A nanobody against the UPF0235 protein DvMF_0151

The surface this nanobody covers on DvMF_0151, a UPF0235 protein from Nitratidesulfovibrio, is a stretch of strands rich in alanine and other aliphatic residues, bordered by loops carrying charged side chains. All structures and binding outcomes here are computed, and none has been measured.

Target sequence: MGLPDSARPEWAAPAGEGQWAVLVRAVPGARKSACEGTADGRLKVRLAAPAVDNKANKALEEFVASALGMRRNRVRLVSGHTSRLKKLIVESDVEPSWGLLGTCGK

Starting nanobody: EVQLLESGGGEVQPGGSLRLSCAASGFTLSESSVSWYRQAPGKQREWVSVIFRSGFTFYAESVKGRFTISRDNAKNTLYLQMSSLRAEDTAVYYCAKEKRRGGTYTGYTGYYWGQGTLVTVKP

Backbone model:
Amino acid sequence: MGLPDSARPEWAAPAGEGQWAVLVRAVPGARKSACEGTADGRLKVRLAAPAVDNKANKALEEFVASALGMRRNRVRLVSGHTSRLKKLIVESDVEPSWGLLGTCGK
Amino acid sequence: EVQLLESGGGEVQPGGSLRLSCAASGFTLSESSVSWYRQAPGKQREWVSVIFRSGFTFYAESVKGRFTISRDNAKNTLYLQMSSLRAEDTAVYYCAKEKRRGGTYTGYTGYYWGQGTLVTVKP
């Protein structure tokens, strides 16, 4: 039947040479960071970090980079610093393995 | 066969506005993320904006707040509304759709490009 769907998810798109835009809905204050699939066109990510400072934003960048097997400086928050609706840039010459964000934190 | 046909370019004074169109055929716009790129004389092609399948949008910092990407799914047409134009916006503008190999993720992908439409912002 169907192989695991590795088509680009609706929350990811190319954003220039070697750059990929990722739309996230962040839920801070969790006991454990984890990805919770797609909600409203965004990757839902629970974060074990408080909502009210840069800790959640840094934790998001690090969690996503780790899940994709990348150096932490390859994922940057570029919009939504004070919002749960966040936009990231992932820097990679090769399209990231987005399926890894379907299982992150499990 | 995927085809992308840009139009709407021209000369405009600084601070002016233009709307670019990209008529698409061979695929359904709402089922892909589609982008605008531009290439100024002597420079590499640079990304301008993308609209996601979901309708969410993303912009290069240099155009944020001045350019708006949109689409009309009934007409299968992508738009770029440009306002507050500056000399540095002078470029050939391209719409782009990525090529994808059969239903699996495969690392690097290429693009289908339109022929481009020239925007000149007079000094």

Numbering runs sequentially along each chain, without an antibody scheme. Each candidate is made from the best design so far and compared with it.

The first candidate changes Phe58 to Thr in CDR2, where the ring lies against target Ala21, Val78, Lys87 and Ile89. According to the prediction, this makes the binder worse at holding the target. No reliable pose emerges, but threonine is presumably too small to cover that patch.

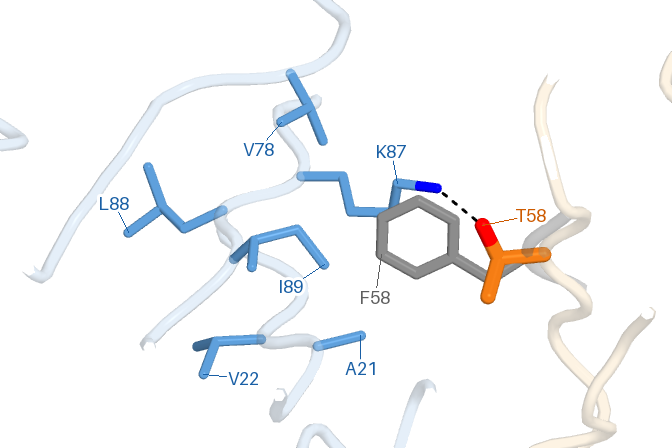
Phe58 to Thr, with the old side chain gray, the new one orange, and target residues including Ala21, Val78, Lys87 and Ile89 blue. Each close-up shows one of several predicted models, with close polar atoms joined by dashes; only those that persist from model to model count as bonds in the text.

Next is Thr57 to Ile, at a CDR2 residue whose backbone hydrogen-bonds to target Lys87. For predicted binding, the change is harmful. The binder's placement becomes uncertain, and since isoleucine keeps the same backbone groups, the old contact does not explain why.

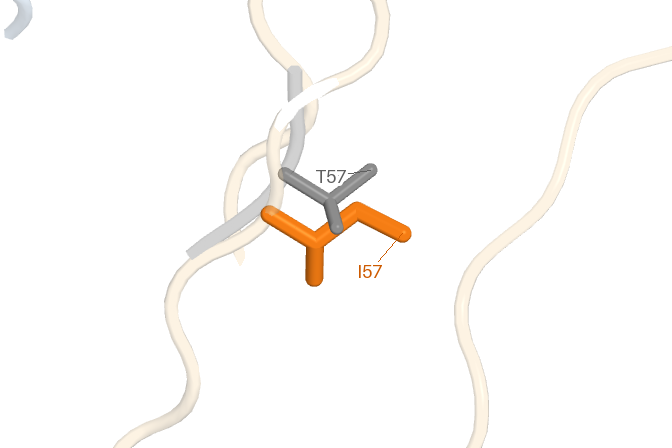
Thr57 to Ile, with no target residue near enough to draw.

Phe58 to Ser puts a small hydroxyl side chain where the ring meets the target's strands. Per the model, it probably lowers affinity sharply. There is no dependable pose to inspect, though lost nonpolar packing is the likely cost.

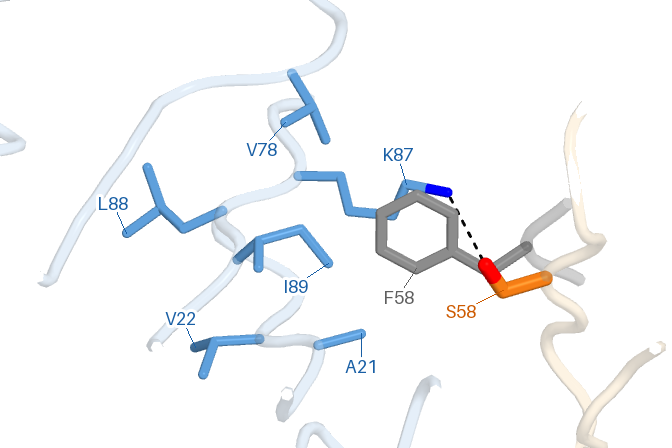
Phe58 to Ser beside target Ala21, Val78, Lys87 and Ile89.

Val50 to Phe enlarges a CDR2 residue that only grazes target Ala13 and Pro14. Introduced into the starting design, it produces a large loss in predicted binding. The complex cannot be modelled with confidence, perhaps because there is no room for a ring here.

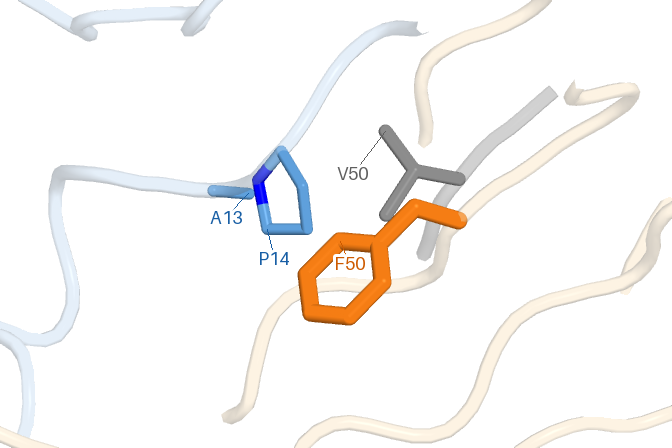
Val50 to Phe beside target Ala13 and Pro14.

In CDR3, Tyr108 to Arg replaces a ring that just brushes target Glu95. Predicted affinity improves over the start, and the change is carried forward. The arginine finds no steady partner, so the contacts leave the gain unexplained.

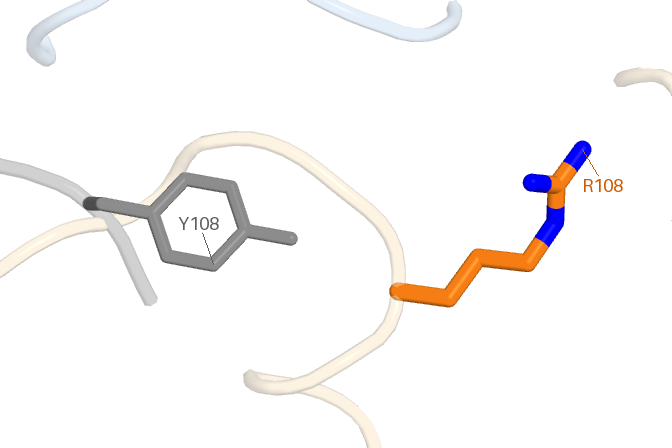
Tyr108 to Arg, with the old binder laid onto the new pose and no target residue near enough to draw.

One candidate combines Ser54 to Arg in CDR2 with Thr109 to Val in CDR3. The serine rests against target Glu10, while the threonine has no lasting contact. Following these changes, the complex is predicted to be more stable, and both are kept. Arg54 forms a salt bridge with target Glu10 and lies against Asp40 and Gly41, and Val109 settles on target Pro14 and Trp20. Binder Arg53 lets go of target Arg8 and Glu10, binder Phe58 trades target Val78 for Leu23, and binder Lys64 hydrogen-bonds to the Val78 backbone. Charge pairing and nonpolar packing could both help, and neither change can be credited alone.

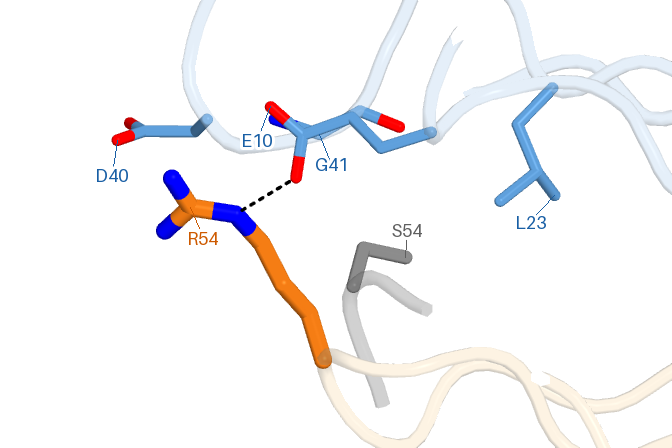
Ser54 to Arg among target Glu10, Leu23, Asp40 and Gly41.

Glu98 to Trp replaces the CDR3 carboxylate that pairs with target Arg8. The prediction is that the binder now holds the target less well. The indole contacts target Arg8, Ala12, Ala13 and Pro14, but that packing apparently does not repay the lost salt bridge.

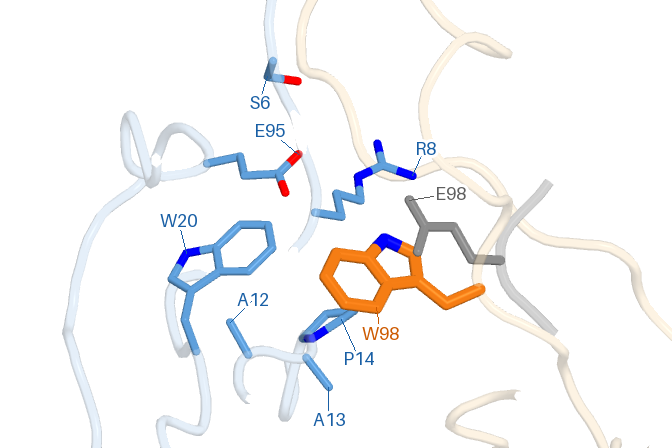
Glu98 to Trp near target Arg8, Ala12, Ala13 and Pro14.

Phe58 to Ala trims a side chain that now touches target Ala21, Val22, Leu23, Lys87 and Ile89. For modelled binding, this is very damaging. The methyl scarcely reaches Ala21 and Lys87, which suggests that the patch is left largely unfilled.

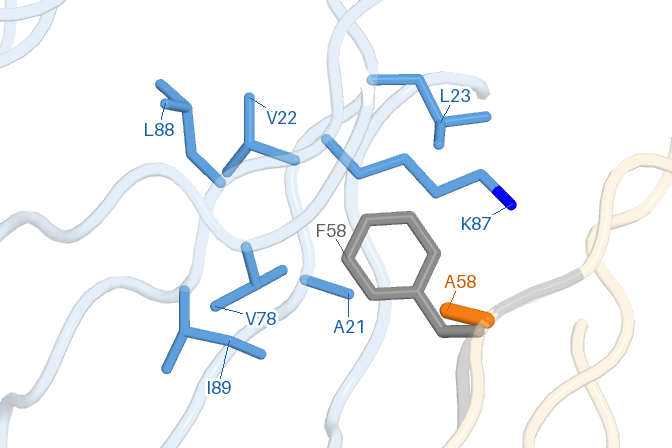
Phe58 to Ala facing target Ala21, Val22, Leu23, Lys87 and Ile89.

Glu98 to Tyr puts a phenol in place of the acidic partner of target Arg8. Per the model, affinity probably falls a long way. The tyrosine leans on target Arg8 and Pro14 and hydrogen-bonds to Glu95. As with tryptophan, a neutral ring seems a poor substitute for the charge.

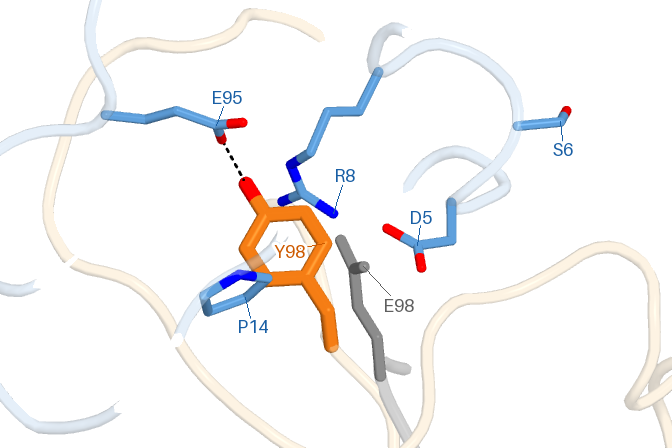
Glu98 to Tyr near target Arg8, Pro14 and Glu95.

Phe58 to Asn offers an amide to the patch around target Ala21 and Ile89. In the best design so far, it produces a large loss in computed binding. No trustworthy pose results, and a short polar group is probably ill suited to this greasy surface.

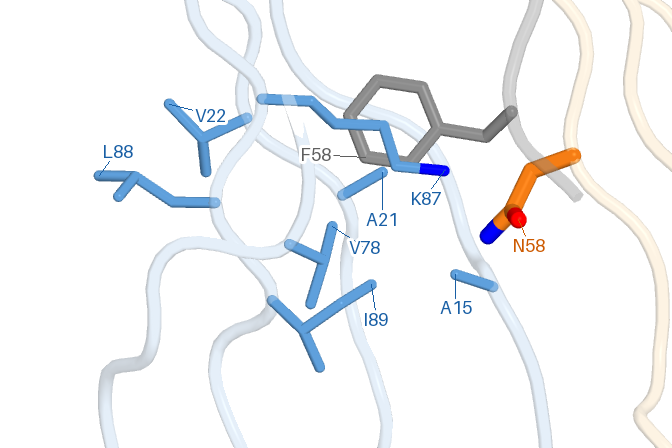
Phe58 to Asn beside target Ala21, Val78, Lys87 and Ile89.

Arg54 to Val alters the residue that pairs with target Glu10 and lies along Asp40 and Gly41. Predicted affinity is greatly diminished against the best design so far. The binder has no convincing placement. Valine lacks arginine's charge and reach, and since serine allowed a pose earlier, its branched shape may also fit badly.

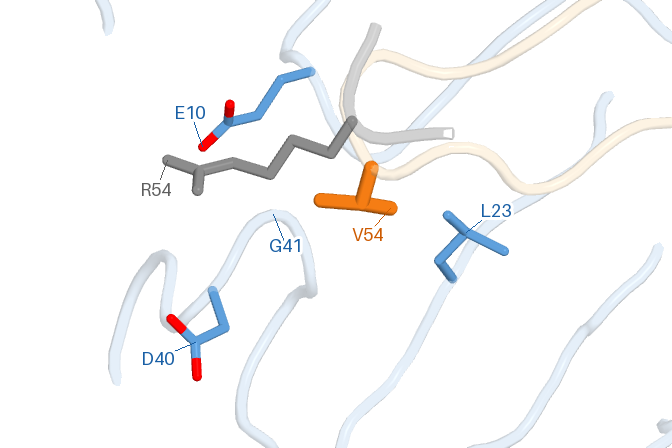
Arg54 to Val among target Glu10, Leu23, Asp40 and Gly41.

Gly110 to Lys adds a side chain at a CDR3 position with no steady target contact. After this change, the modelled complex is more stable, and the lysine is carried forward. It makes no lasting contact itself, but binder Arg108 now forms a salt bridge with target Glu17. The benefit may be indirect, through loop shape or added positive charge.

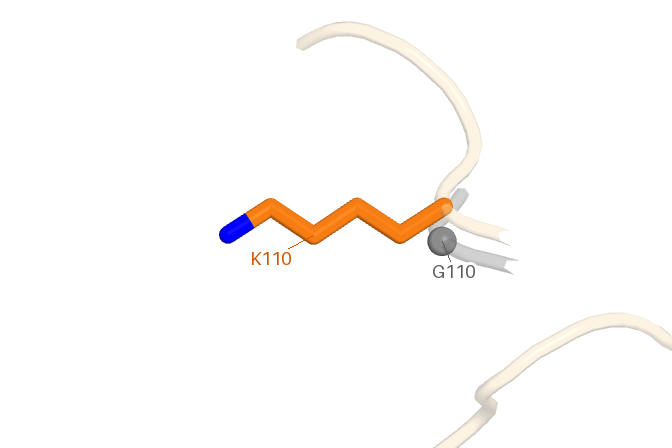
Gly110 to Lys, with no target residue near enough to draw.

Arg108 to Gly removes the side chain paired with target Glu17. According to the prediction, the binder holds the target about as well as before, and Arg108 stays. Glycine has no steady contact, while binder Lys97 gains a salt bridge with target Asp5. Either this compensates or the Glu17 pairing is worth little, and the earlier gain here may have come from losing tyrosine.

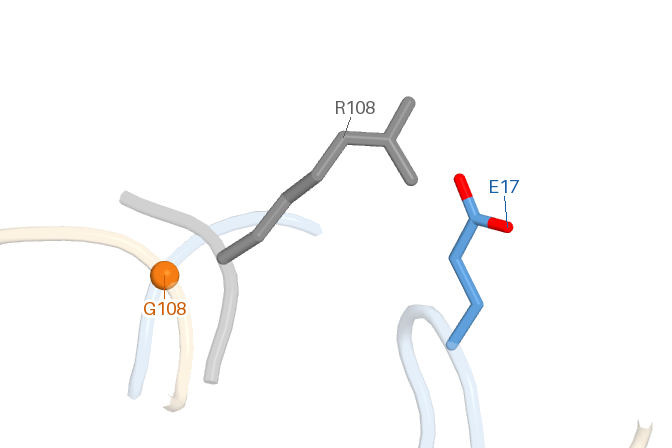
Arg108 to Gly beside target Glu17.

Another candidate pairs Glu31 to Thr in CDR1 with Thr104 to Tyr in CDR3. The glutamate has no regular partner on the target, and Thr104 only skims target Ala7 and Glu95. For predicted binding, the pair is essentially inconsequential, and neither is kept. Thr31 remains unengaged, Tyr104 rests on target Glu95, Ser97 and Trp98, and binder Arg53 pairs with target Glu10. These contacts seem to bring little net benefit.

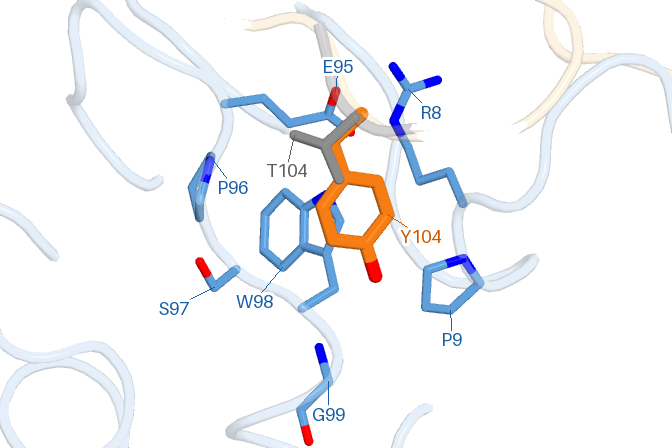
Thr104 to Tyr near target Arg8, Glu95, Ser97 and Trp98.

Phe58 to Trp enlarges the ring that covers target Ala21, Val22, Leu23, Lys87 and Ile89. Per the model, it probably lowers affinity a great deal. The indole keeps most of those neighbours, exchanging Val22 for Val78, and binder Arg54 gains a salt bridge with target Asp40. In the binder's framework, however, Tyr37 leaves target Gly16 and Lys64 loses its hydrogen bond to target Val78. The extra bulk may shift the way the nanobody sits.

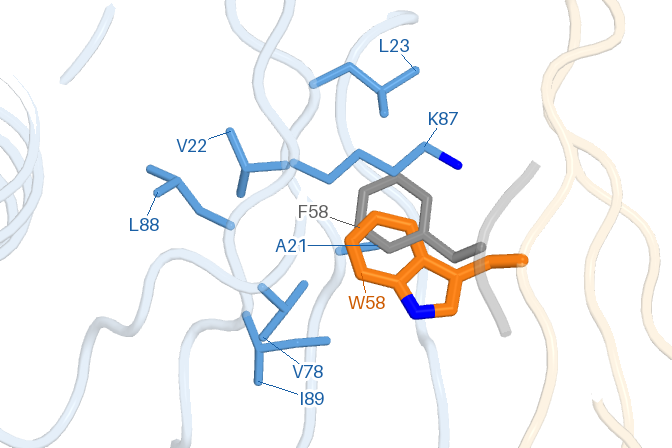
Phe58 to Trp against target Ala21, Leu23, Val78, Lys87 and Ile89.

Thr104 to Tyr is also made alone, replacing the light touch on target Ala7 and Glu95. Introduced into the best design so far, it leaves predicted binding about where it was, so threonine stays. The ring spreads over target Leu3 and Glu95 through Trp98, where packing may only offset the cost of displacing water.

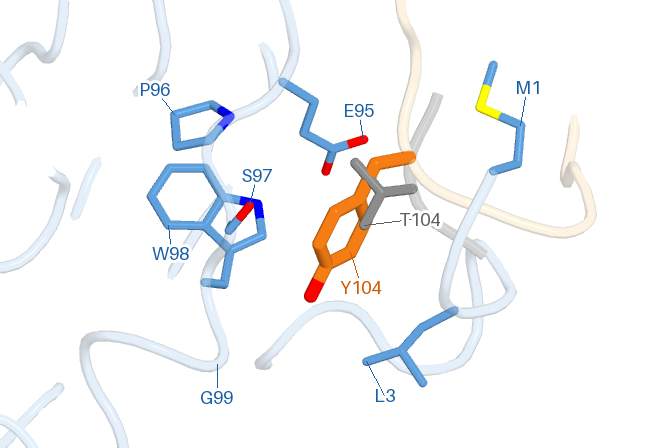
Thr104 to Tyr near target Leu3, Glu95, Pro96, Ser97 and Trp98.

The best design overall carries Ser54 to Arg, Tyr108 to Arg, Thr109 to Val and Gly110 to Lys. Its predicted binding is far better than that of the start, and its interface is modelled with confidence.

Final nanobody: EVQLLESGGGEVQPGGSLRLSCAASGFTLSESSVSWYRQAPGKQREWVSVIFRRGFTFYAESVKGRFTISRDNAKNTLYLQMSSLRAEDTAVYYCAKEKRRGGTYTGRVKYYWGQGTLVTVKP

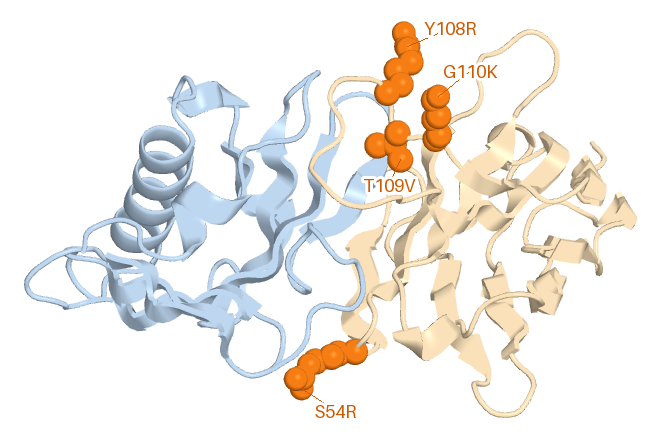
The whole final complex, with the target pale blue, the binder pale orange and the side chains that differ from the start as orange spheres.

The predictions favor a binder that covers the target's strands with well-fitted nonpolar side chains. The clearest case is phenylalanine at binder position 58, where alanine, serine, threonine, asparagine and the larger tryptophan all fare worse. Binder Tyr37, Trp47, Phe52 and Phe56 extend that aromatic surface, though none is varied. Nearby, the models prefer valine to phenylalanine at 50 and threonine to isoleucine at 57.

Toward the target's loops, the predictions favor complementary charge: arginine at binder position 54 for target Glu10, and glutamate at 98 for target Arg8. They argue against valine at 54 and against tryptophan or tyrosine at 98. In CDR3, Val109 covers target Pro14 and Trp20, although its contribution is never isolated, and lysine is preferred to glycine at 110. Arginine and glycine serve about equally at 108, where tyrosine is disfavored, and a ring at 104 adds contact without improving predicted binding.